Biochemist: Which surface does this minibinder cover on its target, a bacterial TfoX/Sxy family protein?

Target: MAYDETLVVRVRQTLSEMGGADEISMMGGLCFMRGGNMACGVSGERLMVRLGNEAAAKAAKAEDVALLQIGGGRIARAFVTVDPASIADPSSLAAWVSRGVNFADRLPPKNR

Starting binder: SDDEDDAEMTKLHFKYFDALALAILKGGSIPEVMKKIEKEIEELEKKYKNAKDGKKLYKEKIKLLKFYLKEAKKLQ

The predicted pose of the binder on its target:
């Protein structure tokens, strides 16, 4: 199992209060999409959040936050991961999820 | 410049992440996305071999695209 399904349920429930999201399973995680743009996700036991390069670098200075590693030694500089202990509280989880949603909602929507 | 290189790598990263995500969500073709990745790798390998400067950026792009090709194979 590549990601914590309990955390996924928590994130899905949080997102349902923010207009929902499409879900895809890719790259070993579960990704929550807004308008075709990734907002956040779950990889292992950690929450992934799309913040953009500058905000991600700033957030990753905290001990419980790191830049997202995408395998092969590569870093997705626009994304962070957040330790499970730091998102155990529902309001803390919601705050992180909201940052990712806000970033994704500013991007042009993807159409088919 | 370094800022332009970072922008190019970010654009490439989201280009193929978004392409694979769209294929999954809307029923597109993973094999067609893979063909585009393979073609771009081939073109970058030619540029890398012939470059007098900028070899590092071409090499990083090739590494990223090979990673996405491997991930796309898992989706089939």
């Amino acid at each position: 199992m590549a990601y914590d399904e309990t955390l996924v349920v928590r994130v899905r429930q949080t997102l349902s209060e923010m207009g929902g999201a499409d879900e895809i399973s890719m790259m070993g995680g579960l990704c929550f999409m807004r308008g075709g743009n990734m907002a956040c996700g779950v990889s292992g036991e950690r929450l992934m959040v799309r913040l953009g390069n500058e905000a991600a670098a700033k957030a990753a200075k905290a001990e419980d936050v790191a830049l997202l590693q995408i395998g092969g030694g590569r870093i997705a500089r626009a994304f962070v991961t957040v330790d499970p202990a730091s998102i155990a509280d529902p309001s803390s989880l919601a705050a992180w999820v909201s940052r990712g949603v806000n970033f994704a909602d500013r991007l042009p929507p993807k159409n088919r | 410049s370094d800022d332009e290189d970072d922008a190019e790598m970010t654009k490439l990263h989201f280009k193929y992440f978004d392409a694979l995500a769209l294929a999954i969500l809307k029923g597109g073709s993973i094999p067609e996305v893979m063909k585009k990745i393979e073609k771009e790798i081939e073109e970058l390998e030619k540029k890398y071999k012939n470059a007098k400067d900028g070899k590092k950026l071409y090499k990083e792009k090739i590494k990223l695209l090979k990673f996405y090709l491997k991930e796309a194979k898992k989706l089939q």

Structural biologist: Methionine-rich strands and neighboring, positively charged loops. All structures and outcomes here are computed, not measured. Each trial is compared with the reference, the best design so far.

Biochemist: If we swap in phenylalanine 14 to histidine and leucine 64 to proline, does the binder hold on differently?

Structural biologist: Phe14 rests against target Phe79; Leu64 has no lasting partner. The predicted hold weakens, and no reliable pose emerges. Proline may disrupt the third helix, but either mutation could be responsible.

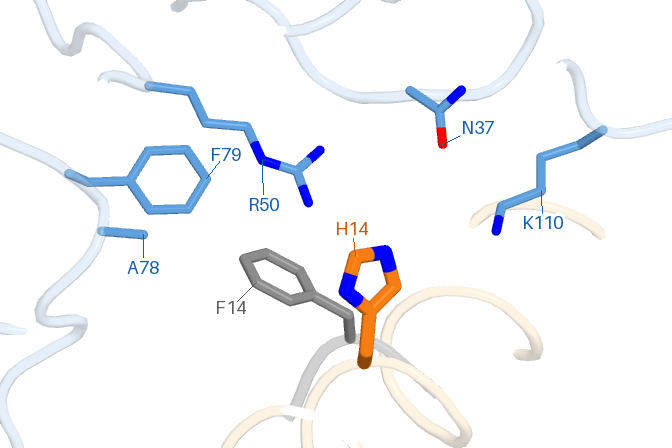
Phenylalanine 14 to histidine, overlaid on the reference pose near target Arg50 and Phe79, with the old side chain gray, the new orange and target residues blue. Each close-up shows one of several predicted models, with close polar atoms joined by dashes; only those that persist from model to model count as bonds in the text.

Biochemist: Does glutamate 71 to valine weaken the interaction?

Structural biologist: Glu71 touches target Met27. Yes, the modelled interaction weakens, leaving the placement uncertain. Valine may be too short, and suits helices poorly.

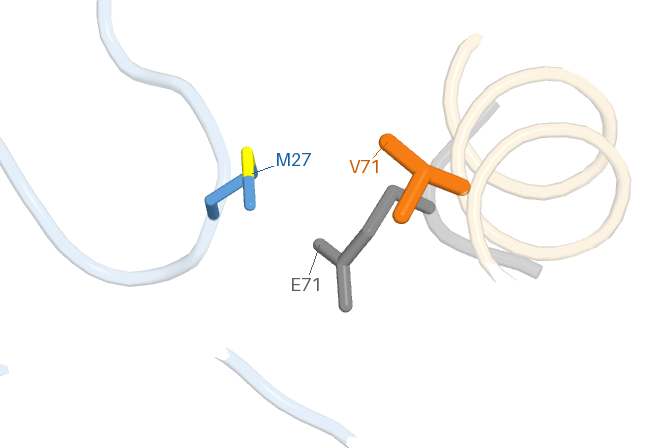
Glutamate 71 to valine, beside target Met27.

Biochemist: What do leucine 25 to tyrosine and leucine 64 to phenylalanine do to affinity?

Structural biologist: Of these leucines, only Leu25 makes steady contact, with target Asp22 and Ile24. Predicted affinity falls, with no dependable pose. Either ring might be too bulky.

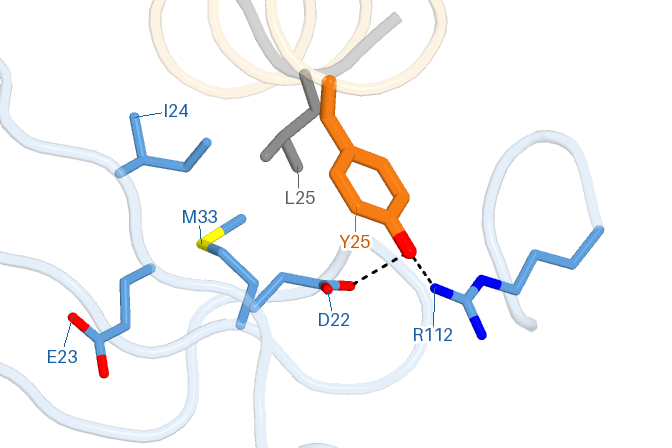
Leucine 25 to tyrosine, near target Asp22 and Ile24.

Biochemist: What would histidine 13 to tyrosine with phenylalanine 14 to aspartate mean for engagement?

Structural biologist: The originals touch target Ile70 and Phe79, respectively. Little change is expected, so the reference stays. Tyr13 reaches target Ile70 and Ala76, while Asp14 forms a salt bridge with target Arg50, perhaps offsetting the lost aromatic packing.

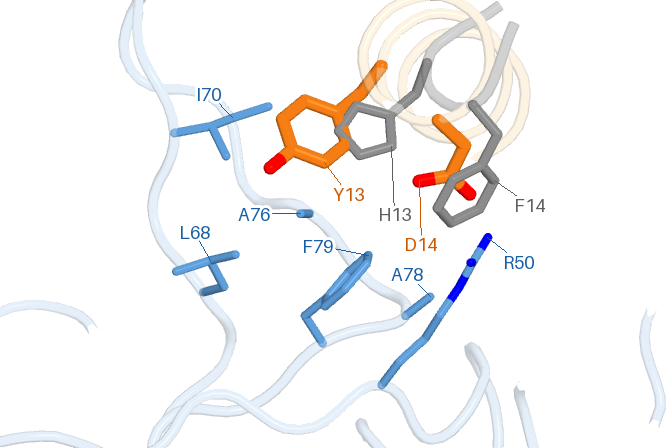
Histidine 13 to tyrosine and phenylalanine 14 to aspartate, with target Arg50, Ile70, Ala76 and Phe79.

Biochemist: Is threonine 10 to lysine with phenylalanine 14 to methionine an upgrade or a downgrade?

Structural biologist: Thr10 has no consistent contact; Phe14 meets target Phe79. A predicted downgrade, with no trustworthy pose to explain it.

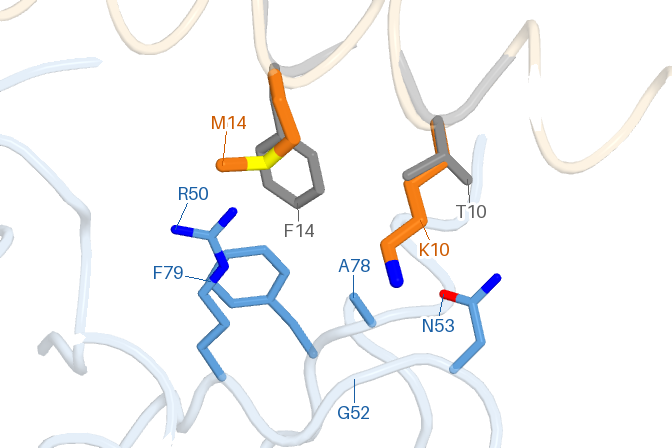
Threonine 10 to lysine and phenylalanine 14 to methionine, overlaid on the reference pose near target Arg50 and Phe79.

Biochemist: Which way does affinity move with aspartate 6 to glutamate?

Structural biologist: Asp6 forms a salt bridge with target Arg77. Computed affinity stays about level, and the reference stands. Glu6 keeps the bridge and lies against that arginine, suggesting either acid serves here.

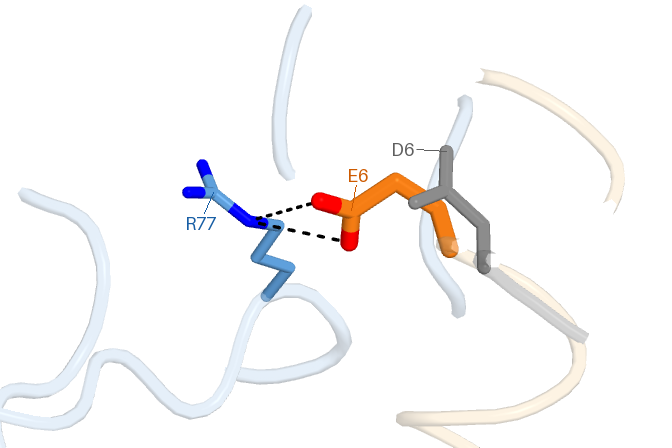
Aspartate 6 to glutamate, beside target Arg77.

Biochemist: Does the binder hold on differently with leucine 25 to lysine?

Structural biologist: Leu25 sits against target Asp22 and Ile24. The modelled grip loosens, and no clear pose appears. Despite the nearby acid, this spot may prefer a nonpolar side chain.

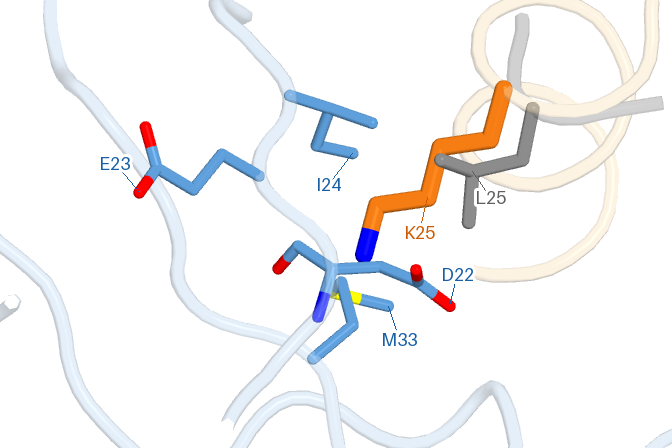
Leucine 25 to lysine, overlaid on the reference pose near target Asp22 and Ile24.

Biochemist: Do phenylalanine 14 to leucine and leucine 22 to asparagine weaken the interaction?

Structural biologist: Phe14 contacts target Phe79, while Leu22 grazes target Asn111. No, the predicted interaction tightens greatly, and this becomes the reference. Leu14 still meets target Phe79, and Asn22 brushes target Gly36, Lys110 and Asn111. Binder Asp5 gains packing and a salt bridge with target Arg74, and binder Asp6 hydrogen-bonds to the backbone of target Ile75. A smaller residue at 14 and a polar one at 22 may let the first helix settle better, though their contributions are inseparable.

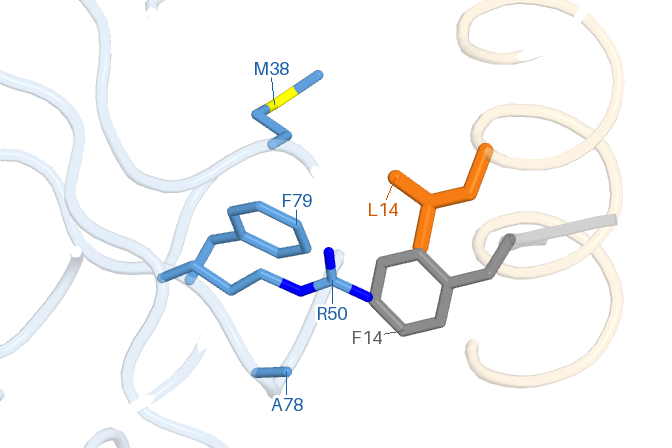
Phenylalanine 14 to leucine, near target Met38, Arg50 and Phe79.

Biochemist: What does phenylalanine 17 to glutamate do to affinity?

Structural biologist: Phe17 nestles among target Met26, Met27, Cys31, Met33 and Met38. Predicted affinity drops sharply, without a credible pose. Burying a charge in that greasy pocket is probably costly.

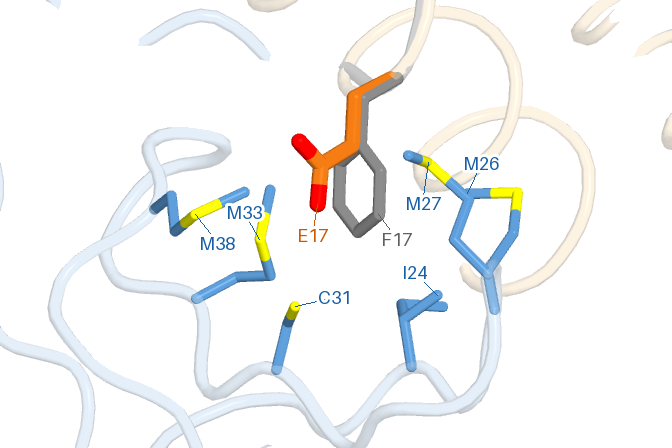
Phenylalanine 17 to glutamate, overlaid on the reference pose among target Met26, Met27, Cys31, Met33 and Met38.

Biochemist: What consequence would aspartate 18 to leucine have for engagement?

Structural biologist: Asp18 lies against target Lys110, forming a salt bridge. Much weaker engagement is expected. The pose becomes uncertain, plausibly because leucine cannot replace that charge pairing.

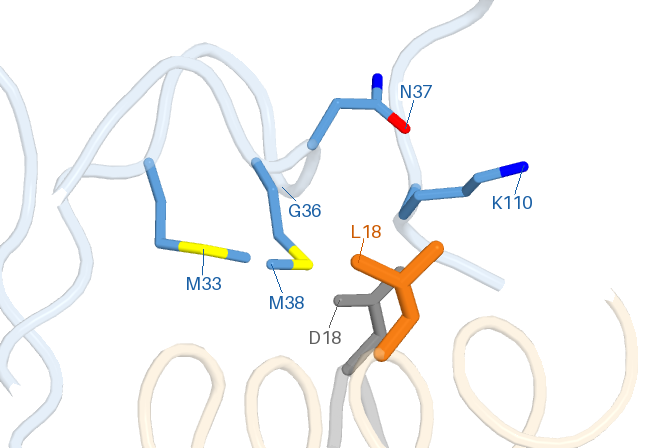
Aspartate 18 to leucine, near target Met38 and Lys110.

Biochemist: Is aspartate 6 to tyrosine an upgrade or a downgrade?

Structural biologist: Asp6 now touches target Arg74, Ile75 and Arg77, pairing with both arginines and hydrogen-bonding to the isoleucine's backbone. A large predicted downgrade, with no settled placement. A bulky, neutral ring probably cannot sustain that network.

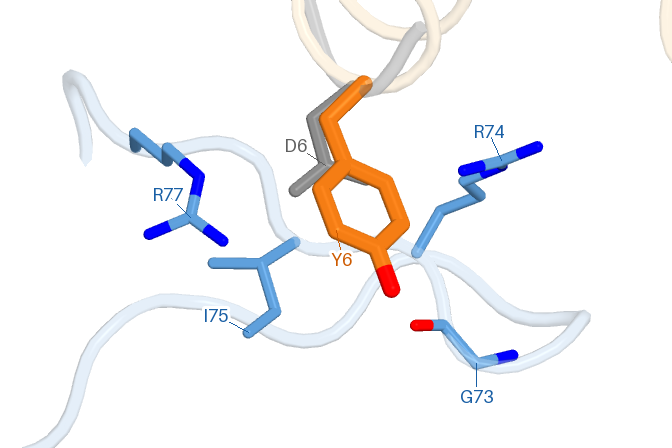
Aspartate 6 to tyrosine, overlaid on the reference pose near target Arg74, Ile75 and Arg77.

Biochemist: Which way does affinity move with leucine 25 to lysine in the current reference?

Structural biologist: Leu25 still meets target Asp22 and Ile24. Downward, in the prediction. The binder sits differently and Lys25 finds no stable partner, again suggesting that leucine's packing matters.

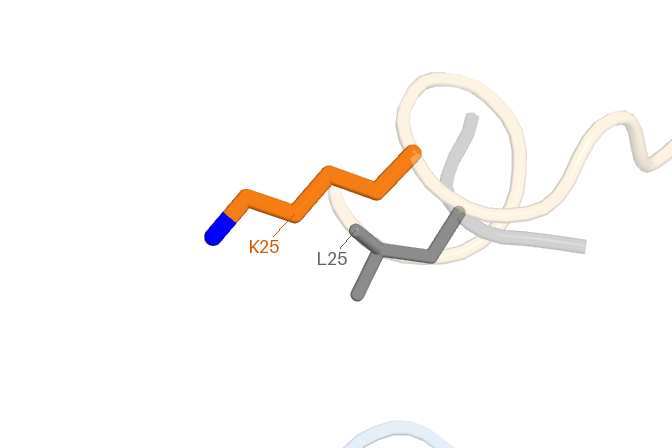
Leucine 25 to lysine, with the reference binder overlaid on the new pose and no target residue near enough to draw.

Biochemist: If we swap in threonine 10 to tyrosine, does the hold change?

Structural biologist: Thr10 now rests on target Ala76. The computed hold is far weaker. Tyr10 touches target Ala76 and Phe79, but binder Asp5 loses its packing against target Arg74, and binder Asp6 loses its packing and hydrogen bond with target Ile75. The ring may wedge the helix away from that loop.

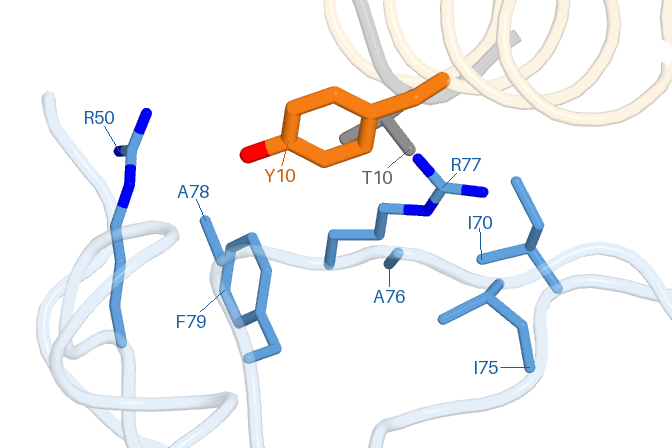
Threonine 10 to tyrosine, near target Ile75, Ala76 and Phe79.

Biochemist: Does phenylalanine 17 to tyrosine weaken the interaction?

Structural biologist: Phe17 occupies the methionine-lined pocket around target Cys31. No, the modelled interaction tightens, giving a new reference. Tyr17 trades target Met33 for target Ile24 while keeping the other partners, and binder Leu14 gains target Met38. Tyrosine apparently preserves the aromatic packing while adjusting the fit.

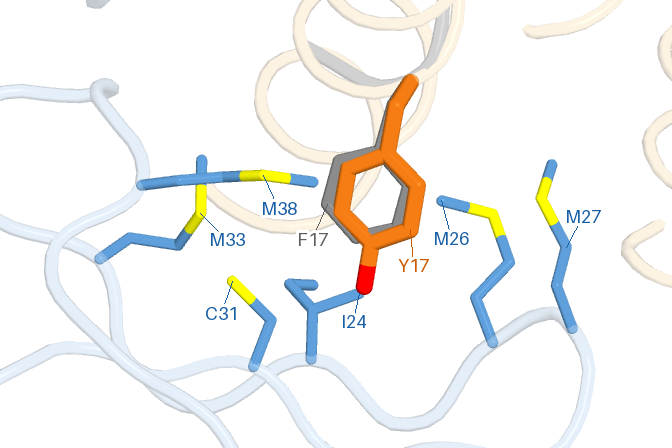
Phenylalanine 17 to tyrosine, among target Ile24, Met26, Met27, Cys31, Met33 and Met38.

Biochemist: What does phenylalanine 67 to glutamine do to affinity?

Structural biologist: Phe67, on the third helix, leans on target Met27. Predicted affinity rises, and this becomes the reference. Gln67 only skims that methionine, but binder Tyr17 and Glu71 gain hydrogen bonds to the backbones of target Ile24 and Met27, respectively. Binder Asn22 settles against target Lys110, while binder Asp6 loses packing against target Arg77. Removing the ring may give other side chains room to fit.

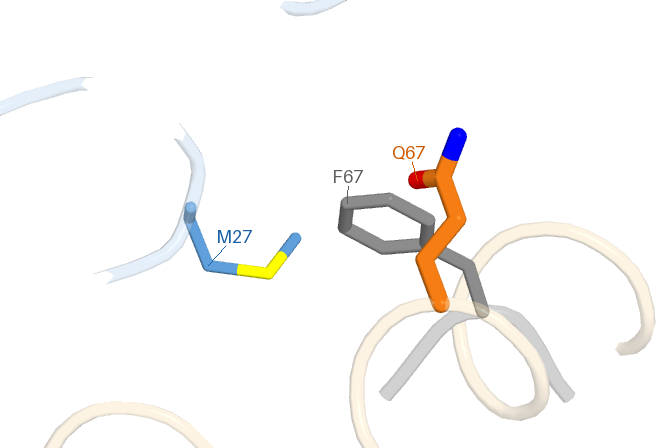
Phenylalanine 67 to glutamine, beside target Met27.

Biochemist: What would lysine 26 to isoleucine with leucine 64 to glutamate mean for engagement?

Structural biologist: Lys26 lies against target Asn111 and hydrogen-bonds to its backbone; Leu64 grazes target Met27. Far weaker engagement is predicted, with no convincing pose. Losing that bond or placing a charge near methionine could each contribute.

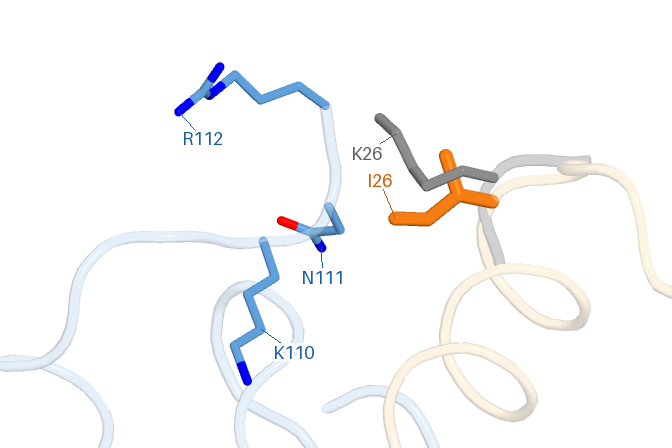
Lysine 26 to isoleucine, overlaid on the reference pose near target Lys110, Asn111 and Arg112.

Biochemist: Which design comes out best?

Structural biologist: The one carrying phenylalanine 14 to leucine, leucine 22 to asparagine, phenylalanine 17 to tyrosine and phenylalanine 67 to glutamine. It is predicted to bind far better than the start, with a confidently modelled interface.

Its sequence: SDDEDDAEMTKLHLKYYDALANAILKGGSIPEVMKKIEKEIEELEKKYKNAKDGKKLYKEKIKLLKQYLKEAKKLQ

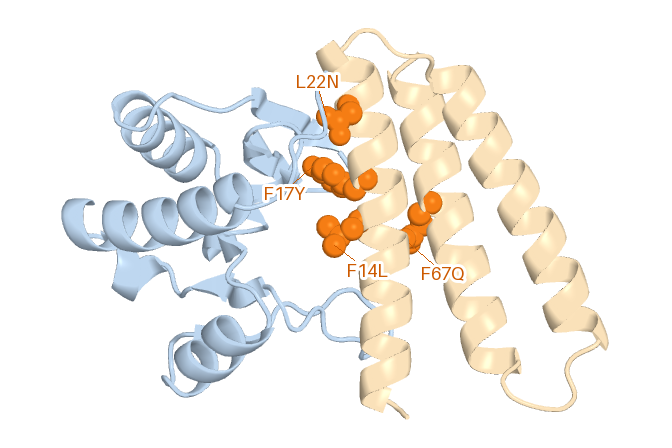
The whole final complex, with the target pale blue, the binder pale orange and the mutated side chains as orange spheres.

Biochemist: So what does this target want from a binder?

Structural biologist: The predictions favor an interface carried mainly by the first helix. An aromatic residue at 17, preferably tyrosine, fills the methionine pocket. Acids at 5 and 6 face the target's arginine-bearing loop, and aspartate at 18 pairs with target Lys110. Leucine suits 25, and leucine at 14 with asparagine at 22 is favored as a pair. On the third helix, glutamine at 67 and glutamate at 71 suit the region around target Met27.

The predictions disfavor glutamate at 17, lysine at 25, a bulky ring at 6 or 10, and nonpolar replacements for the acids at 18 and 71. Mutations at 26 and 64 fare poorly too, but appear only in combinations, so their individual roles remain uncertain.